# Mutating a nanobody against dynein light chain

The starting design is a nanobody (VHH) directed at dynein light chain from Trichoderma asperellum. Its structures and binding effects are all computed predictions, and none has been measured.

Target sequence: MADRPADAVNVREKLEAQIKSADMTEDMQQECIEVAQEAMSKFTIEKDIAQHIKRTMDERKGPTWHCIVGRNFGSFVTHETKHFIYFYLGHCAILLFKTQ

Starting nanobody: QVQLQESGGGLVQPGGSLRLSCAASGRTFSYYAMGWFRQAPGKGREFVASITSSGSSTDYTDSVKGRFTISRDNAKNTMYLQMNNLKPEDTATYYCARLSGILLGSRNYEAKHWGQGTQVTVSS

In silico complex, binder last:
Amino acid sequence: MADRPADAVNVREKLEAQIKSADMTEDMQQECIEVAQEAMSKFTIEKDIAQHIKRTMDERKGPTWHCIVGRNFGSFVTHETKHFIYFYLGHCAILLFKTQ
Amino acid sequence: QVQLQESGGGLVQPGGSLRLSCAASGRTFSYYAMGWFRQAPGKGREFVASITSSGSSTDYTDSVKGRFTISRDNAKNTMYLQMNNLKPEDTATYYCARLSGILLGSRNYEAKHWGQGTQVTVSS
């Protein structure tokens, strides 16, 4: 296959993920990371990334998901059991959880 | 549920080398930082080395720097500890563990995902 131009770097290269905390099945952990990787390949503004992740999870797993994307934040939330993940993806911290 | 299994321990003379392996089950190994810990008889479990999920960064307790090297192969779901120039004070049961993020007082059930341990004995 031919090599790709510069914008293919953003498409081919997946950002490295590191889970910091999770209460979530392994399959869902993997899905959350993949959804976030796709969002970061499409968007650069943190709120647009968070919106894409939240909407994707609402559609696939039902409401109500919440997502925060940033670099330096504290958080304390209550979540539905087995529906919480906090992970880094490149330089971004991503908090993703479901309520109700 | 992740399962961790150590191997590679044994009896070795001072100055010798061993390579420990930690095989992980499950689909999420590549997303977690991992660590090696050790416990000598009558003592608490102590940190030895850690490695980020991608392997891009490592950390070591001072007494093993320059002698031990942690690494991982995410395609094989395996982490390693190369131990060189072993000393009698390295004698311990060595455990691998999946590290979760942290903070203070966090004791979720990932803290219970330890291997069964492998014995390293350094004796002349």

Numbering is sequential along each chain, not by an antibody scheme.

The nanobody lies across a target strand, the loop before it and a nearby helix. In CDR1, R27 forms a salt bridge with target D27 and hydrogen bonds with target E26 and Q30, while T28 rests against target E26 and Q29. Binder Y31 pairs its backbone with target I19 and packs against target A17, I19, Q30 and I33. Beside it, Y32 leans on target I19 and hydrogen-bonds to target Q29.

In CDR2, S53 hydrogen-bonds to target Q18 and the backbone of target A17, and S54 lies against target E16. In CDR3, G101 pairs its backbone with target K20.

All mutations are in the binder. Each mutant is compared with the template, the best design up to that point.

## T28K+S30V

What do lysine and valine do in place of two small CDR1 hydroxyl residues?

Prediction: Affinity falls sharply, and no reliable pose emerges. Binder T28 sits against target E26 and Q29 in the template, while S30 only grazes target A17. A long lysine may fit poorly against the helix, but valine could also contribute.

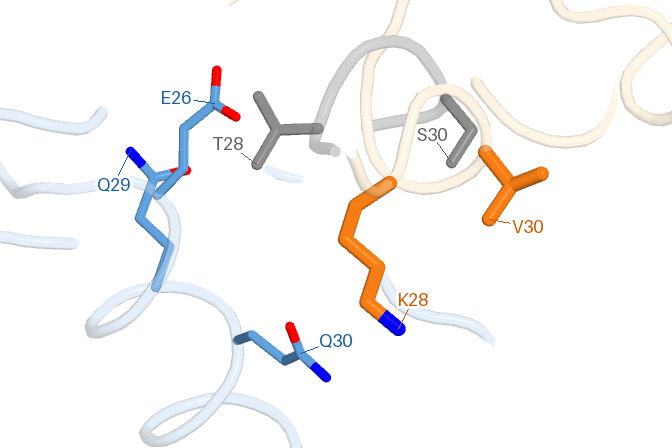
T28K+S30V near target E26, Q29 and Q30, with old side chains gray, new ones orange and target residues blue. Each close-up shows one of several predicted models, with close polar atoms joined by dashes; a bond that most other predictions lack is treated as absent in the text.

## R27K+I102A

How does exchanging one basic residue for another combine with trimming CDR3?

Prediction: The modelled interface improves, and this mutant becomes the template. Binder K27 keeps the salt bridge to target D27 and the backbone hydrogen bond to target E26, but loses arginine's bond to target Q30. Binder A102 brushes target K20, where isoleucine has no lasting contact. These contacts do not explain the gain. In this template, binder S54 and S56 both hydrogen-bond to target E16.

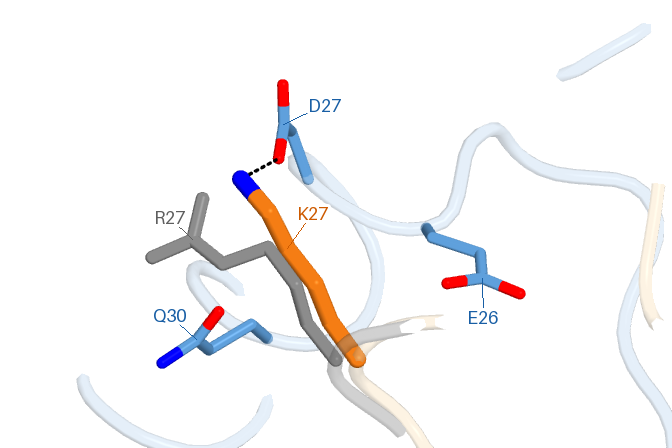
R27K beside target E26, D27 and Q30.

## T28L+Y32A+S53Y

What follows from redistributing bulk across CDR1 and CDR2?

Prediction: The combination is computed to be highly unfavorable, with no dependable pose. Leucine removes the hydroxyl near target E26, alanine removes the ring that reaches target I19 and Q29, and tyrosine replaces a serine closely bonded to target A17 and Q18. Any of these could be responsible.

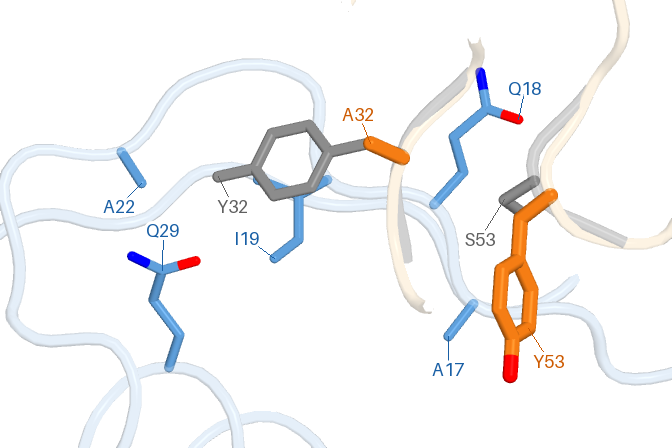
S53Y and Y32A laid onto the template's pose, with target A17, Q18, I19 and Q29.

## A33Y+T52V+S54G

How does the target strand respond to a new ring and two fewer CDR2 hydroxyls?

Prediction: Affinity falls steeply. Binder Y33 packs against target Q18 and hydrogen-bonds to it, and binder T28 and R98 gain polar contacts with target E26. However, V52 makes no steady contact, G54 only skims target E16, and binder S53 and S56 lose their bonds to target Q18 and E16, respectively. The CDR2 losses appear to outweigh the additions.

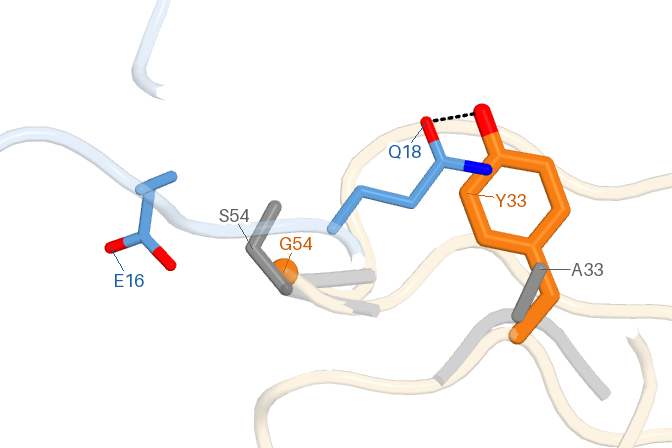
S54G and A33Y near target E16 and Q18.

## N108D+K112H

What is the effect of making CDR3 more negative at these positions?

Prediction: Affinity is essentially unchanged, and the template stays. Neither position contacts the target steadily before or after, which probably explains the indifference.

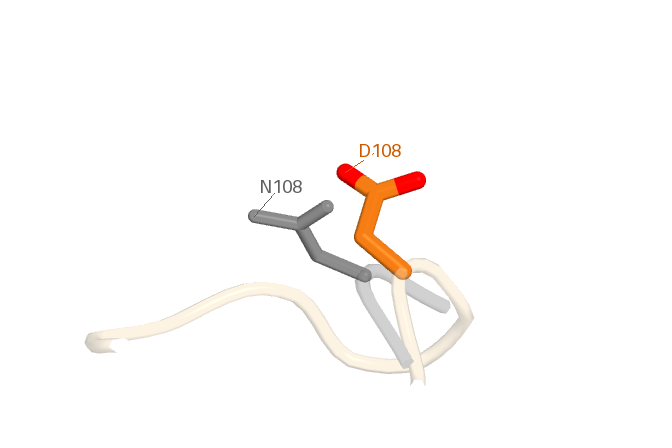
N108D, with no target residue close enough to draw.

## A33T+G101D+A102D

How do two aspartates near target K20 fare alongside a threonine in CDR1?

Prediction: The modelled interface deteriorates. Binder D101 keeps the backbone pairing and packs against target K20, but neither aspartate forms a salt bridge, and T33 and D102 have no steady contact. Binder S53 and S56 again lose bonds to target Q18 and E16. New bonds to the helix, from binder T28, Y31 and R98, apparently do not compensate.

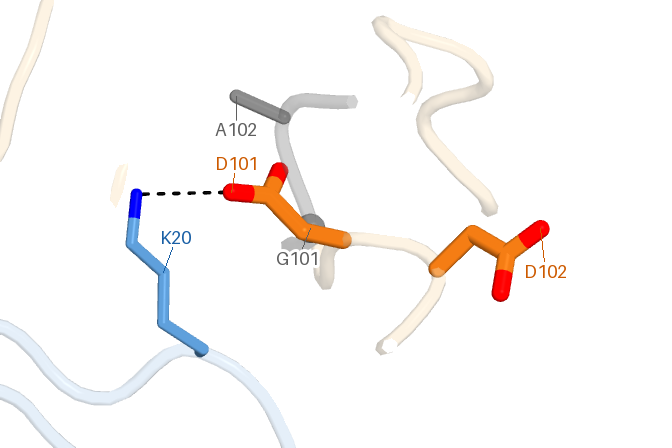
G101D and A102D beside target K20.

## T28K+S53L+S54Y

What happens when three small hydroxyl residues grow larger?

Prediction: Affinity falls heavily, and the binder cannot be placed with confidence. Leucine cannot reproduce the side-chain bonds of binder S53 to target A17 and Q18, and may crowd the strand. With lysine added against the helix and tyrosine beside target E16, the cause remains unresolved.

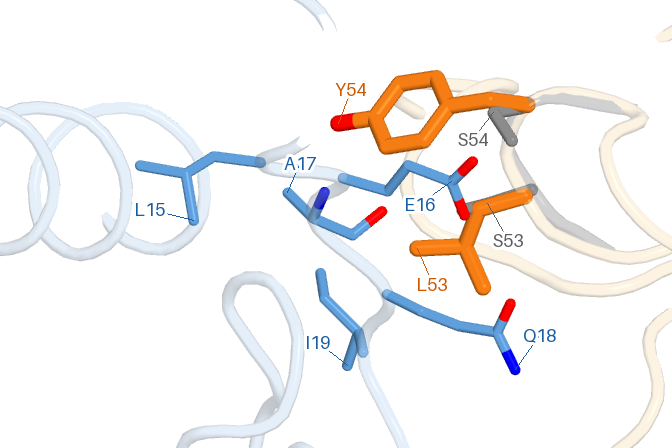
S53L and S54Y laid onto the template's pose, with target L15, E16, A17 and Q18.

## Y31H+Y32L+S100D

What comes of replacing both CDR1 tyrosines and adding an acid to CDR3?

Prediction: This set is computed to be strongly unfavorable, leaving the pose uncertain. Histidine may be too polar for target I19 and I33, and leucine cannot make the hydrogen bond from binder Y32 to target Q29. Binder S100 only grazes target K20, so the CDR1 mutations seem likelier causes.

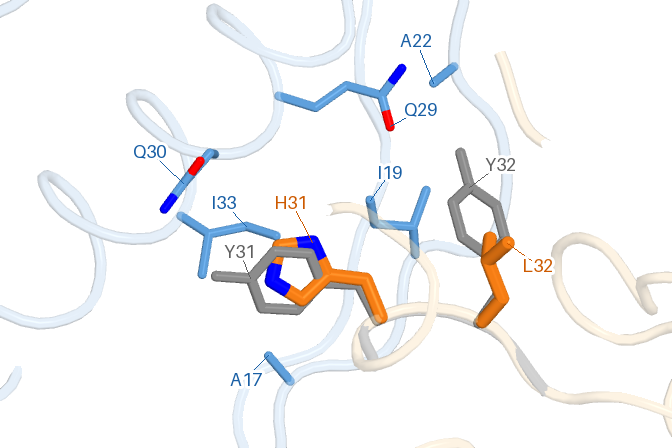
Y31H and Y32L laid onto the template's pose, with target A17, I19, Q29, Q30 and I33.

## T28N+Y31V+S56R

How do an amide, a small branched side chain and a positive charge work together?

Prediction: The modelled interface deteriorates markedly, and the pose shifts. Binder N28 hydrogen-bonds to target E26 and Q29, while R56 and R98 form salt bridges with target E16 and E26, respectively. Binder V31 keeps the backbone pairing but no longer reaches target Q30, and K27 loses its backbone bond to target E26. The added polar contacts may come at the expense of overall fit.

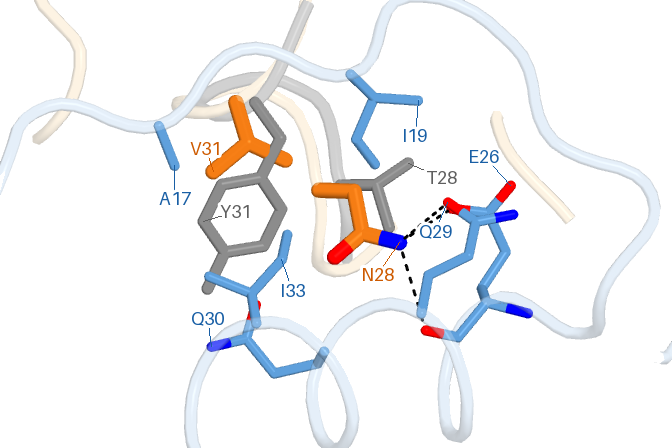
Y31V and T28N among target A17, I19, E26, Q29, Q30 and I33.

## T28R+A33S+A102S

What does an arginine facing the acidic helix do, together with two new serines?

Prediction: Affinity falls drastically, with no trustworthy pose. The replaced alanines only skim target Q18 and K20, so suspicion rests mainly on binder position 28. Despite target E26 and D27 nearby, compact threonine may suit this spot better than a long cation.

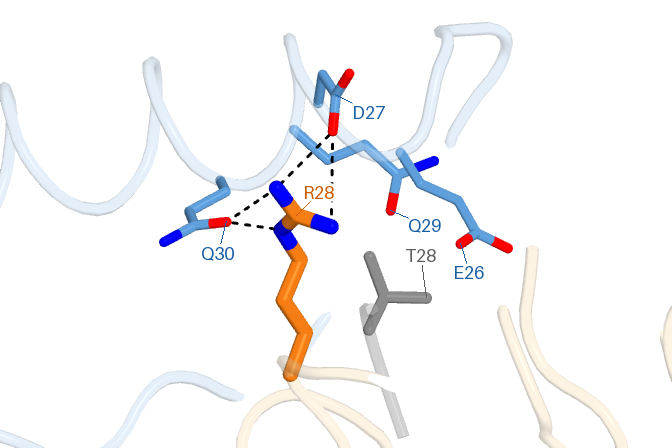
T28R near target E26, D27, Q29 and Q30.

## Y31F+S53A+G101S

What results from removing two hydroxyls and adding one in CDR3?

Prediction: The mutant is computed to be unfavorable. Binder F31 preserves tyrosine's packing, and S101 still pairs with target K20. Binder A53 keeps its backbone bond to target Q18 but loses the side-chain bonds to target A17 and Q18, and S56 releases target E16. These losses plausibly outweigh new bonds from binder T28 and R98 to target E26.

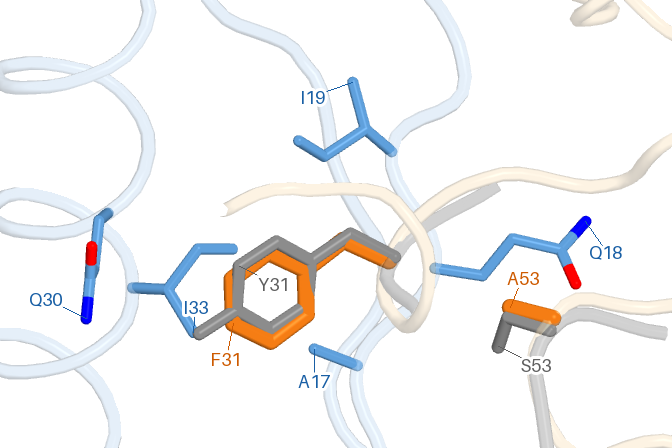
Y31F and S53A with target A17, Q18, I19, Q30 and I33.

## A33K+S54G

How does a lysine near target Q18 pair with a glycine near target E16?

Prediction: Affinity falls. Binder K33, like alanine, makes only glancing contact with target Q18. Binder G54 bonds to target E16 through its backbone but loses serine's packing. Reduced packing or an unpartnered charge could account for the decline.

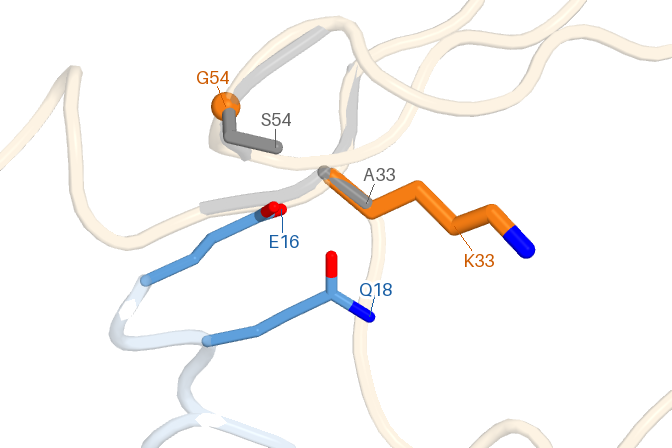
S54G and A33K near target E16 and Q18, with the old binder laid onto the new pose.

## S53Y+S56N

What happens when two CDR2 serines become tyrosine and asparagine?

Prediction: The modelled interface deteriorates severely, and no convincing pose remains. The serines serve target A17, Q18 and E16 in the template. Tyrosine or leucine at binder position 53 accompanies loss of the pose whereas alanine does not, suggesting limited room, although N56 may contribute.

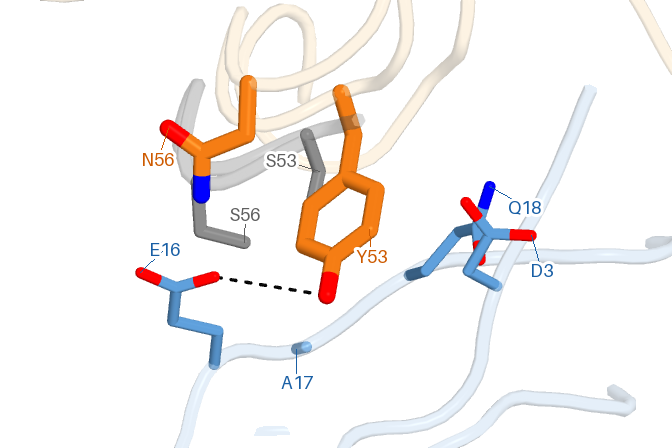
S53Y and S56N near target E16, A17 and Q18.

## Y31L+S100E+A102E

How does leucine in CDR1 combine with two glutamates in CDR3?

Prediction: Affinity rises, and these mutations pass into the template. Binder L31 keeps the backbone pairing and packs on target I19 and I33, a natural match for an aliphatic side chain, though packing on target A17 and Q30 is lost. Binder K27 now rests on target Q30, and T28 hydrogen-bonds to target E26. Binder E100 brushes target K20 and S21, while E102 has no steady contact. The glutamates might attract target K20 at a distance, but no mutation can be credited alone.

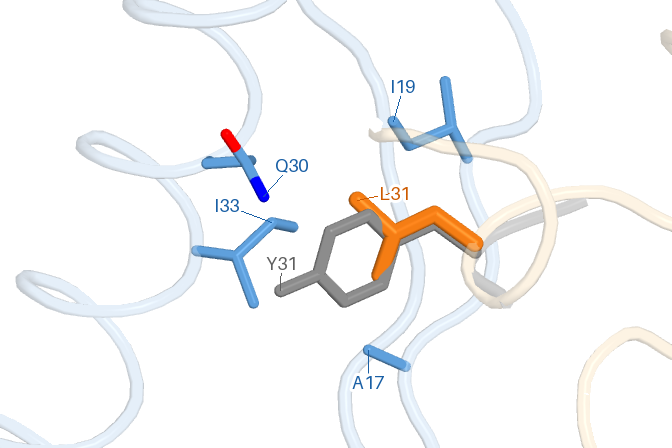
Y31L with target A17, I19, Q30 and I33.

## G26Q+L31V+S56K

What do glutamine and valine in CDR1 do alongside a lysine facing target E16?

Prediction: The trio is computed to be very unfavorable, and the binder shifts. Binder Q26, like glycine, hardly reaches target E26. Binder V31 packs on target A17, I19 and I33, and K56 forms a salt bridge with target E16, but K27 loses its backbone bond to target E26. This echoes T28N+Y31V+S56R, suggesting that valine at 31, a long cation at 56, or both displace the binder.

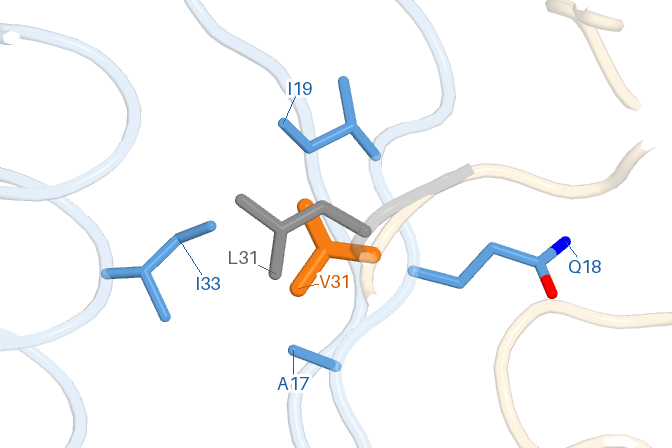
L31V with target A17, Q18, I19 and I33.

## T52S+S54W+K112H

How do a smaller residue and a much larger one in CDR2 fare with a CDR3 histidine?

Prediction: The modelled interface improves, giving a new template. Binder W54 spreads across target K14, L15 and E16, with a backbone bond to the last. Binder S52 and S53 gain hydrogen bonds to target E16, while K27 stops packing on target Q30. Binder H112 contacts nothing steadily and also appears in the neutral mutant, so the gain probably comes from CDR2, where the broad indole covers more of the target loop.

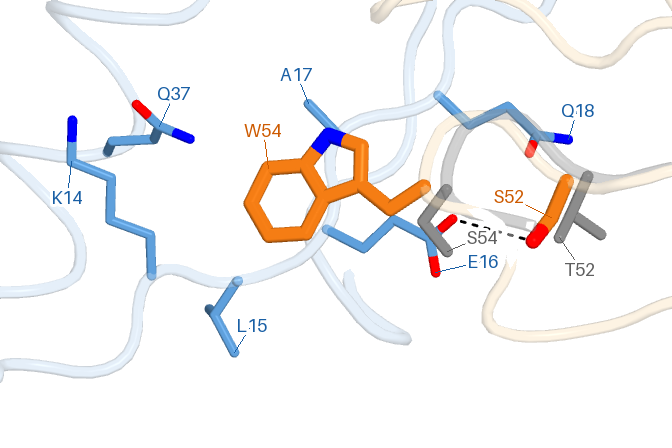
S54W and T52S with target K14, L15, E16, A17 and Q18.

## K27H+S30Y+S56M

What follows from two rings in CDR1 and a methionine in CDR2?

Prediction: Affinity falls greatly, and no pose is well supported. Mostly neutral histidine is unlikely to keep the salt bridge to target D27, methionine cannot replace serine's bond to target E16, and tyrosine adds bulk near target A17. Their separate effects are unknown.

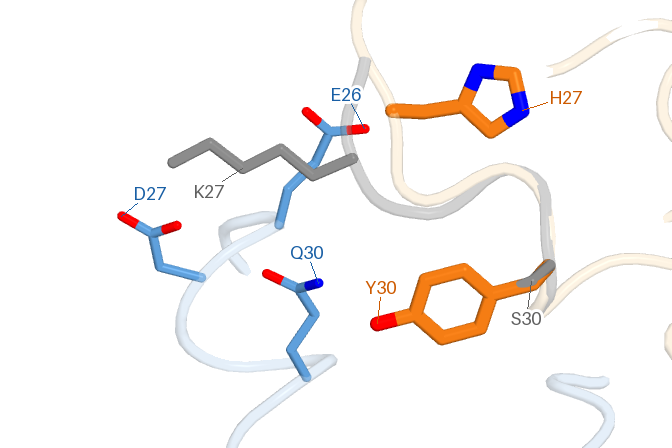
K27H and S30Y laid onto the template's pose, with target E26, D27 and Q30.

## The resulting design

The best design overall comes from T52S+S54W+K112H and differs from the start by R27K+Y31L+T52S+S54W+S100E+I102E+K112H. Its predicted affinity is far higher, and its interface is modelled with confidence. Here binder E102 also packs against target K20, and the backbone of binder K27 bonds to target Q30.

Final nanobody: QVQLQESGGGLVQPGGSLRLSCAASGKTFSLYAMGWFRQAPGKGREFVASISSWGSSTDYTDSVKGRFTISRDNAKNTMYLQMNNLKPEDTATYYCARLEGELLGSRNYEAHHWGQGTQVTVSS

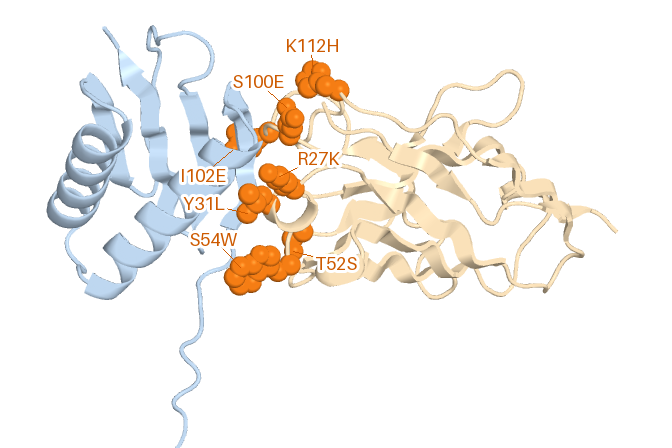
The whole final complex, with the target pale blue, the binder pale orange and side chains that differ from the start as orange spheres.

## What the target wants

Because every mutant combines mutations, these preferences are inferences. Along the target strand, the predictions favor backbone pairing from binder position 31 to target I19 and from G101 to target K20. Leucine at 31 suits target I19 and I33, with binder Y32 retained to reach target I19 and Q29.

At the helix, they favor a positive charge at binder 27 for target D27 and a compact threonine at 28 for target E26 and Q29. In CDR2, they favor serines at 52, 53 and 56 bonding around target E16, A17 and Q18, with tryptophan at 54 covering target K14 to E16. Glutamates at binder 100 and 102 are compatible with the area around target K20.

The predictions discourage bulk at binder 28, 30, 53 and 56, valine or histidine at 31, glycine at 54, and replacing Y32, A33 or G101. They also discourage adding a salt bridge or hydrogen bond at the cost of the existing bonds that hold CDR1 and CDR2 in place.